Scientist: A tyrosine on the target, the polymerase nucleotidyl transferase domain-containing protein from Archaea, meets both helix 1 and helix 4 of our 93-residue minibinder.

The target is: MLQESTIIEVAKVFFKEPTQEHYLKEISKKADVAHTSVKKHLEKLTNEGIIKETIQKKGSRNFPVYTANVDGGAYKRMKRGYNRDNLSLYGLLNFLSIKLMPRTLVLFGSYARGEDTEDSDIDIFVEAKKKDMDLSSYEKYSEFNRKIQIHFSEKFKELPKELKNNIVNGVVLKGYLEAY

The starting binder is: MTMMEKLLKELKKVGINIDEALEKVKELKKTLRRYIKEYGDSPYGKDLKELYRMLEEIEKAAGKSEDMFNFLLGLMFFRVAELAAKQEKEEEQ

Predicted starting complex, target first:
Amino acid sequence: MLQESTIIEVAKVFFKEPTQEHYLKEISKKADVAHTSVKKHLEKLTNEGIIKETIQKKGSRNFPVYTANVDGGAYKRMKRGYNRDNLSLYGLLNFLSIKLMPRTLVLFGSYARGEDTEDSDIDIFVEAKKKDMDLSSYEKYSEFNRKIQIHFSEKFKELPKELKNNIVNGVVLKGYLEAY
Amino acid sequence: MTMMEKLLKELKKVGINIDEALEKVKELKKTLRRYIKEYGDSPYGKDLKELYRMLEEIEKAAGKSEDMFNFLLGLMFFRVAELAAKQEKEEEQ
């Protein structure tokens, strides 16, 4: 994302819609990349274990169908990088830092782990005083394709145990957690 | 596509690589100057001038600090997204 590559534009199709089946023509359109380049990139992504190819019959013809390899380590690793780049590229971290003056920002949950699906939120812990914010415009026009869920607390220890466990296994984006 | 949505599309092209981004910033400045001339008397005239000033600060930052450049670019993205949402709501009436 920080440095454009046409292979990353192809991979984005799978990161944005990880539960869907994709095919060459649709991927080429969504990525805005020529068919021949897309085919080459799909072969590489398949060989690296980021996506899977299967053959599907439709009518009298067979054609390849591509899906995200959501359980694969290579997939998750690449998606974690993509997800982190998205947060930086569209200014969310800078906005939250200025508006909230937080002691700590932590990305956690499935988005932090590269395990998010189309229905997942982007979960962010903000160690600061709660402040009402309308992120709907930002959500609509960014390329996250996810709703942003902000979790406020002035003190990390006051959070429910399960939420604290999720946050400590997240990614610190600003500041640091004081567990003790 | 609304005017602000077109601006947002152009802003996404700027990227974060300073060497390549400065040419895109200059192109975006030209687009904004055209919009200010064309839409300066509209309810968005002040907003367009503010966005142009933000681009000038982004351009200045490019020569001094990559961190400041990227910070300002992100803030501009947020501002244009807000304006695009406002324009869309007003045109739905």
């Amino acid at each position: 994302m920080l440095q454009e590559s046409t292979i990353i534009e192809v991979a984005k199709v799978f990161f944005k819609e990880p539960t869907q089946e994709h095919y060459l023509k649709e991927i080429s359109k969504k990525a805005d990349v020529a068919h021949t380049s897309v085919k080459k990139h799909l072969e590489k992504l398949t060989n690296e274990g980021i996506i899977k190819e299967t053959i599907q019959k439709k009518g009298s013809r067979n054609f390849p169908v591509y899906t995200a390899n959501v359980d694969g380590g290579a997939y998750k690793r690449m998606k974690r990088g993509y997800n982190r780049d998205n947060l930086s590229l569209y200014g969310l971290l800078n906005f939250l830092s200025i508006k909230l003056m937080p002691r700590t920002l932590v990305l956690f949950g499935s988005y932090a782990r590269g395990e998010d699906t189309e229905d997942s939120d982007i979960d962010i812990f903000v160690e600061a005083k709660k402040k009402d914010m309308d992120l709907s415009s930002y959500e609509k026009y960014s390329e996250f394709n996810r709703k942003i869920q902000i979790h406020f607390s002035e003190k990390f220890k006051e959070l429910p145990k399960e939420l604290k466990n999720n946050i400590v296994n997240g990614v610190v984006l600003k500041g640091y957690l004081e567990a003790y | 596509m609304t005017m602000m949505e077109k601006l947002l599309k152009e802003l996404k092209k700027v990227g974060i690589n300073i060497d390549e981004a400065l040419e895109k910033v200059k192109e975006l400045k030209k687009t904004l100057r055209r919009y200010i001339k064309e839409y300066g008397d509209s309810p968005y005239g002040k907003d367009l001038k503010e966005l142009y000033r933000m681009l000038e600060e982004i351009e200045k930052a490019a020569g001094k600090s990559e961190d400041m450049f990227n910070f300002l670019l992100g803030l501009m993205f947020f501002r244009v997204a807000e304006l695009a949402a406002k324009q869309e709501k007003e045109e739905e009436q």

Colleague: That is the target's Tyr141. All structures and binding effects here are computed estimates, with no experimental test behind them. Each trial mutates the parent, the best binder so far.

Scientist: On binder helix 4, Phe71 rests against target Asn94 and Ile98, Gly74 grazes Tyr90 and Gly91, and Phe78 contacts Phe95, Leu135 and Tyr138. Would you expect p.Phe71Tyr + p.Gly74Asn + p.Phe78Val to help engagement?

Colleague: No, it should hinder engagement. No reliable bound arrangement emerges. Valine may supply too little nonpolar surface, but the mutations can't be judged separately.

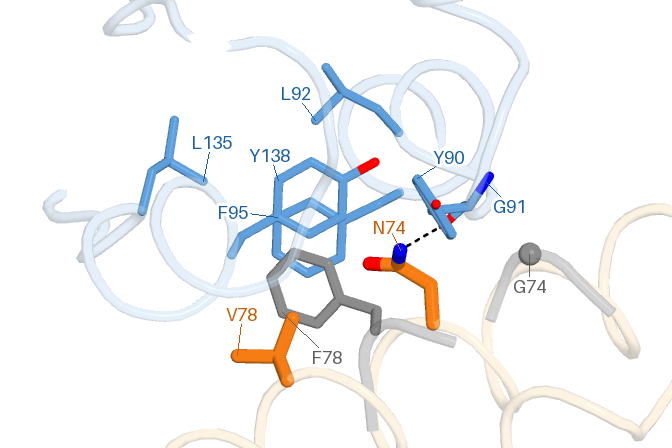
Mutations p.Phe78Val and p.Gly74Asn near target Gly91, Phe95 and Tyr138, with old side chains gray, new ones orange and target residues blue. Only one of the repeated predictions is pictured each time, with dashes for its possible hydrogen bonds; the description keeps to bonds found in a majority of the models.

Scientist: Binder Gly74 only skims target Tyr90 and Gly91. Is p.Gly74Ala a predicted improvement over the parent?

Colleague: Yes, a large one, and it becomes the parent. Ala74 settles against target Gly91, although binder Phe77 loses contact with target Ser142. A methyl group probably fills the space over the target's glycine, and alanine also favors a helix.

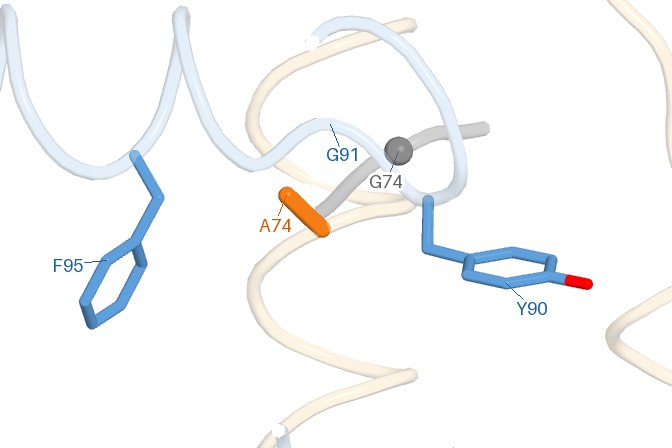
Mutation p.Gly74Ala beside target Tyr90, Gly91 and Phe95.

Scientist: Glu82, on binder helix 4, brushes target Ser137. Should I expect p.Glu82Leu to boost binding?

Colleague: No, expect a steep decline. The binder's placement becomes uncertain. Leucine can't hydrogen-bond with a serine hydroxyl, so this spot may prefer a polar side chain.

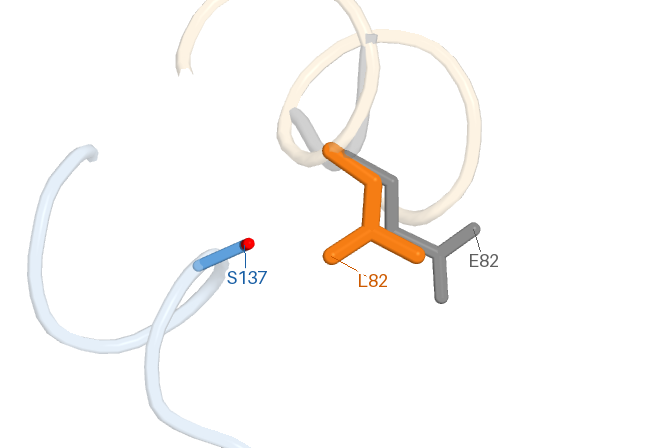
Mutation p.Glu82Leu, overlaid on the parent's pose, near target Ser137.

Scientist: Phe77, on the same helix, lies against target Tyr90 and Tyr138. Would you expect p.Phe77Trp to help engagement?

Colleague: No, it should hinder it severely. There is no dependable model of the complex. The larger indole ring may not fit among those tyrosines.

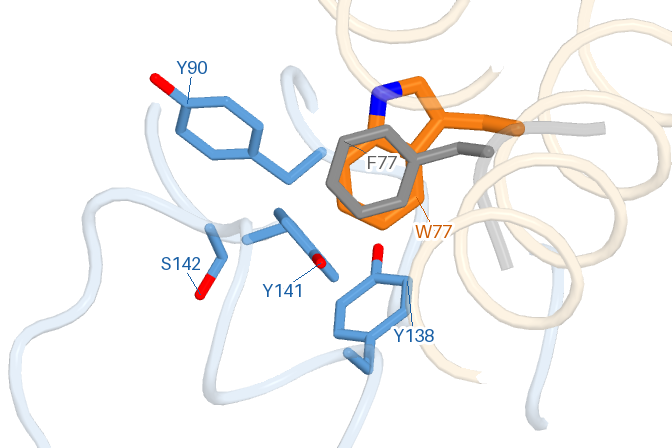
Mutation p.Phe77Trp among target Tyr90, Tyr138, Tyr141 and Ser142.

Scientist: Further along, binder Ala85 lightly touches target Ser137 and Tyr141. Does p.Ala85His improve on the parent's predicted binding?

Colleague: No, it's a step backward. His85 makes a backbone hydrogen bond with target Tyr141, so the contacts don't explain the decline.

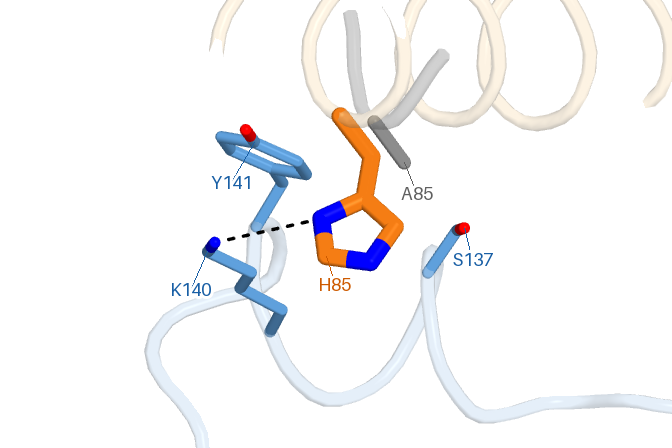
Mutation p.Ala85His near target Ser137, Lys140 and Tyr141.

Scientist: Glu5 on binder helix 1 leans on target Tyr141. On helix 4, Ala74 covers target Gly91, while Glu88 forms a salt bridge with target Lys140 and a hydrogen bond with Tyr141. Should I expect p.Glu5Trp + p.Ala74Trp + p.Glu88Trp to boost binding?

Colleague: No, expect a large decline, with no convincing docked position. Tryptophan plausibly overcrowds the close approach to target Gly91, though the other mutations may contribute.

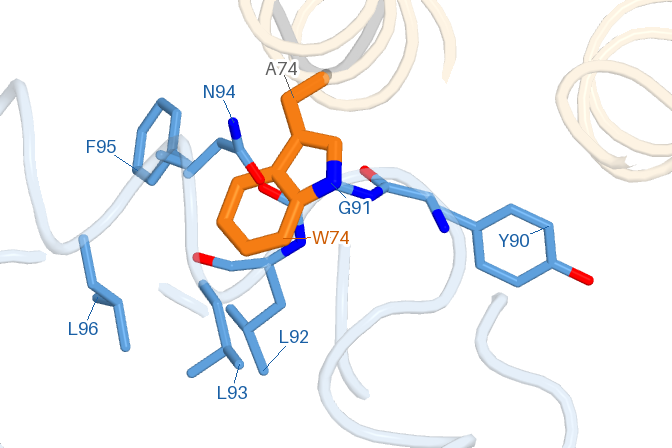
Mutation p.Ala74Trp, overlaid on the parent's pose, near target Tyr90, Gly91, Asn94 and Phe95.

Scientist: On binder helix 4, Asn70 grazes target Asn94, Phe77 meets Tyr90 and Tyr138, and Ala81 sits against Ser137. Would you expect p.Asn70His + p.Phe77Trp + p.Ala81Ile to help engagement?

Colleague: No, it should hinder it greatly, and the contacts can't be read reliably. The tryptophan is damaging alone, so it may account for this, and the other mutations don't rescue it.

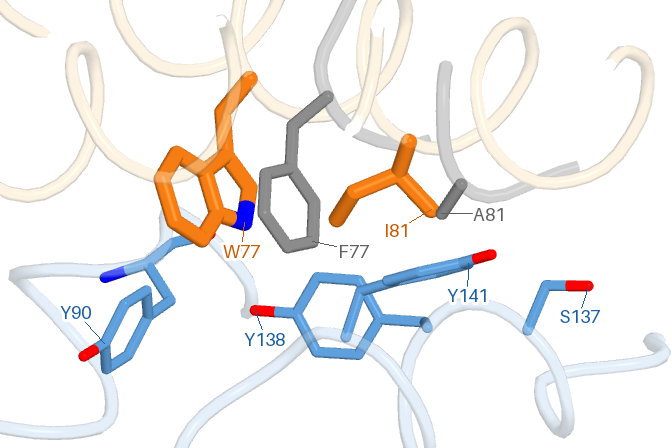
Mutations p.Phe77Trp and p.Ala81Ile near target Tyr90, Ser137, Tyr138 and Tyr141.

Scientist: In the parent, Phe71 rests on target Ile98. Is p.Phe71Lys an improvement in modelled binding?

Colleague: Yes, a large improvement, and it joins Ala74 in the parent. Lys71 still contacts target Ile98, and binder Leu75 now does too. Lysine's hydrocarbon stem may preserve the packing while its charged tip faces water, and removing the ring may let the leucine approach.

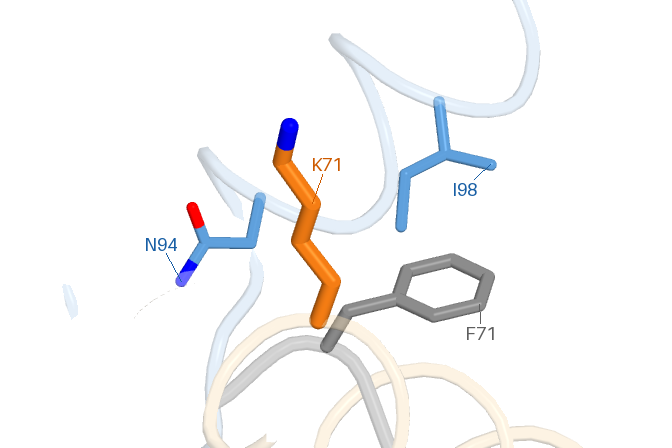
Mutation p.Phe71Lys beside target Asn94 and Ile98.

Scientist: Gly15, in binder helix 1, has no consistent contact with the target. Should I expect p.Gly15Met to boost binding?

Colleague: No, expect a sharp decline. The complex becomes uncertain, and no direct contact explains why. Glycine may permit a backbone shape that the binder's own fold needs.

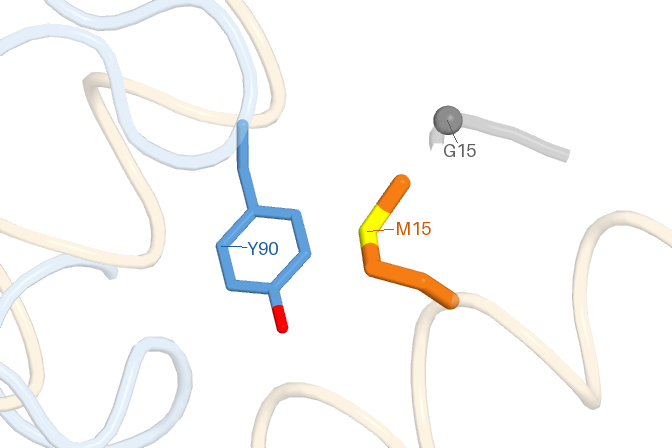
Mutation p.Gly15Met, overlaid on the parent's pose, with target Tyr90.

Scientist: Leu22, in binder helix 2, makes no lasting target contact. Binder Glu82 brushes target Ser137, and binder Glu88 has its salt bridge to Lys140 and hydrogen bond to Tyr141. Would you expect p.Leu22Lys + p.Glu82Asp + p.Glu88Phe to help engagement?

Colleague: Yes, it should help, and all three pass into the parent. Asp82 hydrogen-bonds to target Ser137, Phe88 only skims target Lys140 and Tyr141, and Lys22 stays off the interface. The shorter acid may be better placed for the serine, offsetting the lost salt bridge, but no mutation can be credited alone.

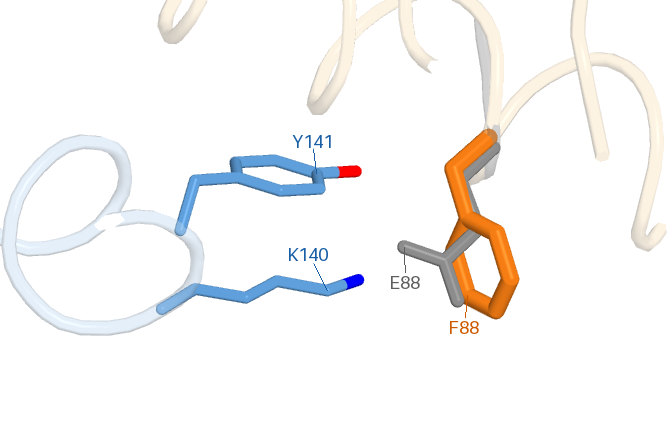
Mutation p.Glu88Phe beside target Lys140 and Tyr141.

Scientist: Binder Phe78 now nestles against target Leu92, Phe95 and Tyr138. Is p.Phe78Met a predicted improvement over this parent?

Colleague: No, it's a big step backward. Met78 reaches the same residues, so the contacts alone don't explain it. A flexible chain probably fills this largely aromatic pocket less well than a flat ring.

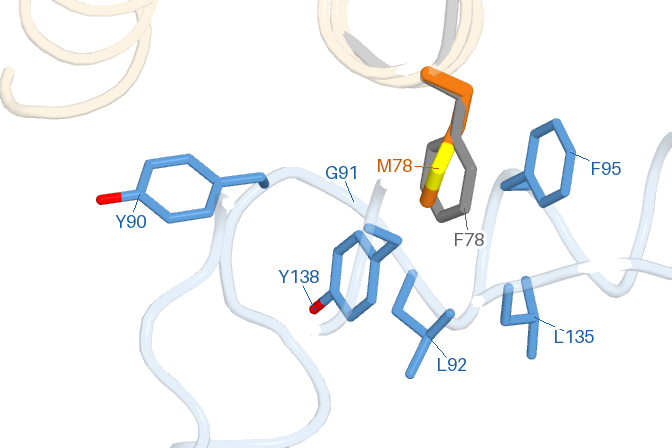
Mutation p.Phe78Met among target Leu92, Phe95 and Tyr138.

Scientist: Binder Phe77 currently contacts target Tyr90, Tyr138 and Ser142. Should I expect p.Phe77Ile to boost binding?

Colleague: No, expect a major decline, without a trustworthy bound structure. Isoleucine is hydrophobic, but it branches near the backbone and probably can't reproduce the ring's fit against the tyrosines.

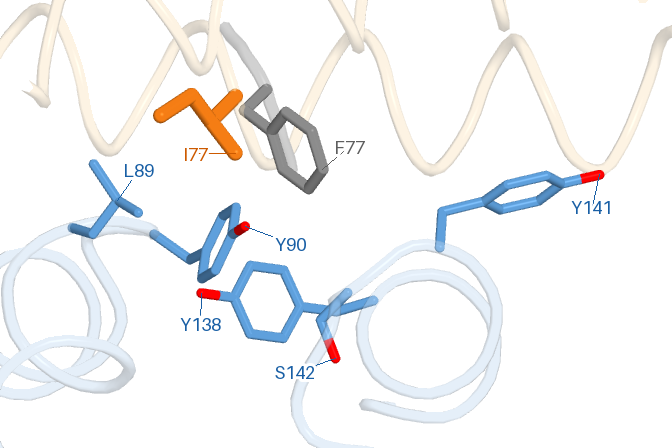
Mutation p.Phe77Ile near target Tyr90, Tyr138 and Ser142.

Scientist: Asn17 sits in a binder loop, with no regular target partner. Would you expect p.Asn17Asp to help engagement?

Colleague: No, predicted engagement seems unaffected, so the parent stays. Asp17 is also off the interface, which probably explains why the added charge matters little.

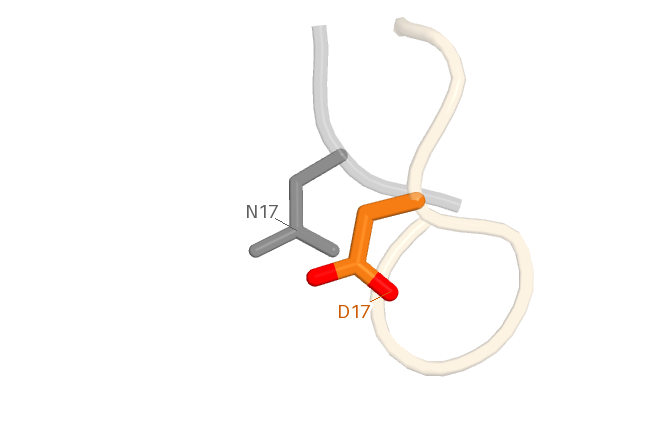
Mutation p.Asn17Asp, with no target residue close enough to draw.

Scientist: Along binder helix 4, Asn70 just reaches target Asn94, Ala85 grazes Ser137 and Tyr141, and Phe88 skims Lys140 and Tyr141. Does p.Asn70Asp + p.Ala85Met + p.Phe88Val improve modelled binding?

Colleague: No, it's on par, and isn't kept. Asp70 and Val88 retain the same glancing contacts. Met85 lies against target Ser136 and Ser137, but binder Ala84 loses its backbone hydrogen bond to target Tyr141. Gain and loss may cancel.

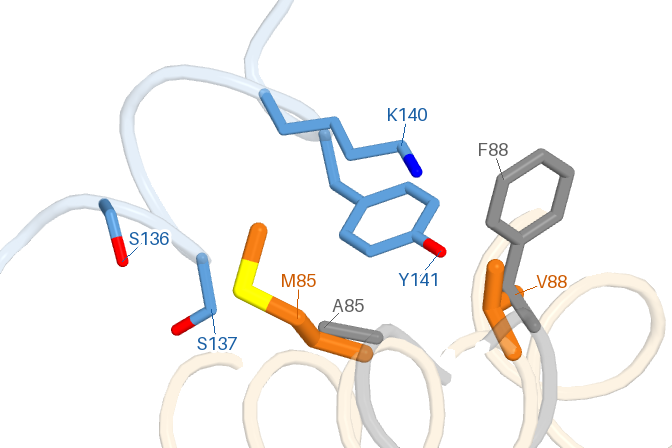
Mutations p.Ala85Met and p.Phe88Val near target Ser136, Ser137, Lys140 and Tyr141.

Scientist: With binder Phe78 against target Leu92, Phe95 and Tyr138, should I expect p.Phe78Trp to boost binding?

Colleague: No, expect a steep decline. Trp78 keeps those partners and adds target Leu135, but binder Lys12 loses its salt bridge to target Glu143. The bigger ring may shift the binder enough to spoil the fit elsewhere.

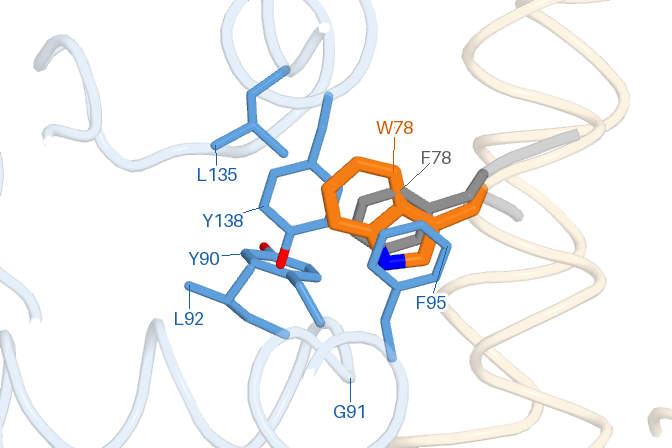
Mutation p.Phe78Trp among target Leu92, Phe95, Leu135 and Tyr138.

Scientist: Would you expect p.Phe78Leu, replacing the ring in that same pocket, to help engagement?

Colleague: No, it should hinder it badly. The binder has no well-defined placement. Leucine probably lacks the reach and flat face that suit target Phe95 and Tyr138.

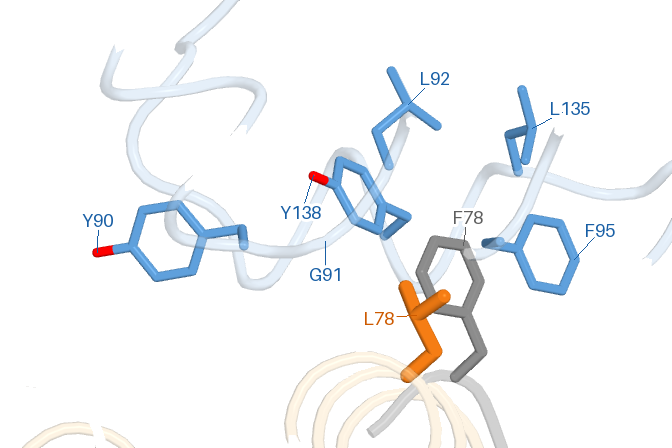
Mutation p.Phe78Leu near target Leu92, Phe95 and Tyr138.

Scientist: And p.Phe78Asp, putting an acid where the ring meets target Leu92, Phe95 and Tyr138? Is that a predicted improvement?

Colleague: No, it's a large step backward, with no credible complex. Burying a charge among nonpolar groups is costly, and the short side chain would probably leave a cavity.

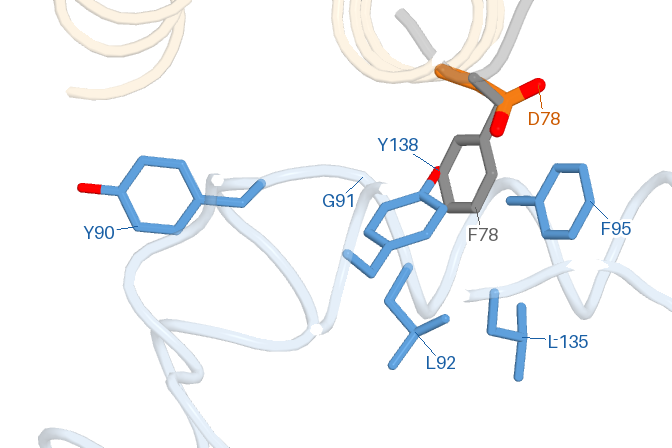
Mutation p.Phe78Asp beside target Leu92, Phe95 and Tyr138.

Scientist: Binder Phe77 still meets target Tyr90, Tyr138 and Ser142. Should I expect p.Phe77Leu to boost binding?

Colleague: No, expect a large decline, and the bound arrangement is unresolved. Taken with isoleucine and tryptophan, this suggests that the site needs the size and shape of a phenyl ring.

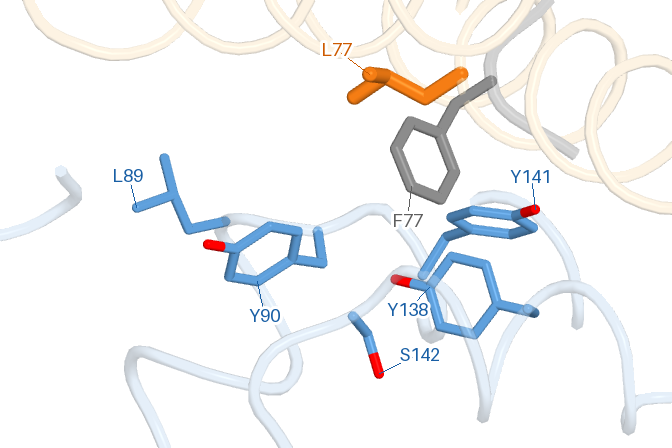
Mutation p.Phe77Leu among target Tyr90, Tyr138 and Ser142.

Scientist: Which design comes out best overall?

Colleague: The one carrying p.Leu22Lys + p.Phe71Lys + p.Gly74Ala + p.Glu82Asp + p.Glu88Phe. It is predicted to bind far better than the starting binder, and its interface is modelled with confidence.

Its sequence is: MTMMEKLLKELKKVGINIDEAKEKVKELKKTLRRYIKEYGDSPYGKDLKELYRMLEEIEKAAGKSEDMFNKLLALMFFRVADLAAKQFKEEEQ

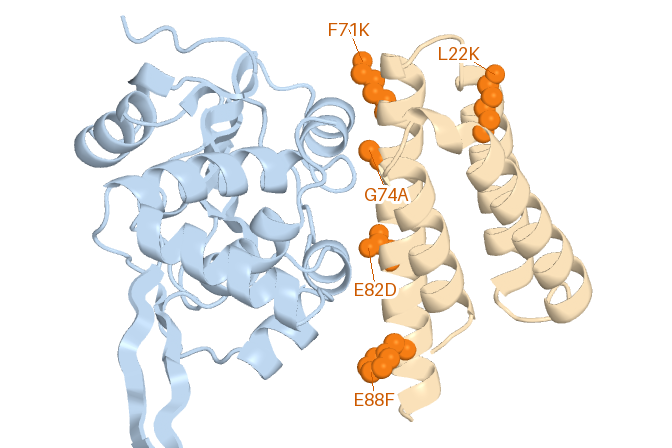
The whole final complex, with the target pale blue, the binder pale orange and side chains that differ from the start as orange spheres.

Scientist: So what does this target want from a binder?

Colleague: The predictions favor a helix presenting phenylalanines at binder positions 77 and 78, the first against target Tyr90, Tyr138 and Ser142, the second against Leu92, Phe95 and Tyr138. Beside them, they favor a small alanine at 74 over target Gly91, and lysine over phenylalanine at 71, sharing target Ile98 with binder Leu75. An acid at 82 appears to suit target Ser137, although aspartate's advantage is seen only in combination.

Target Tyr141 is surrounded by binder Glu5, Leu8, Ala81 and Ala84, while binder Lys12 hydrogen-bonds to its backbone and pairs with target Glu143. No trial isolates those binder positions. A salt bridge from binder position 88 seems dispensable.

The predictions argue against replacing either phenylalanine, even with another hydrophobic residue, and against leucine at 82, histidine at 85 or methionine in place of binder Gly15. Side chains larger than alanine at 74 also look risky, though that evidence comes only from combined mutations.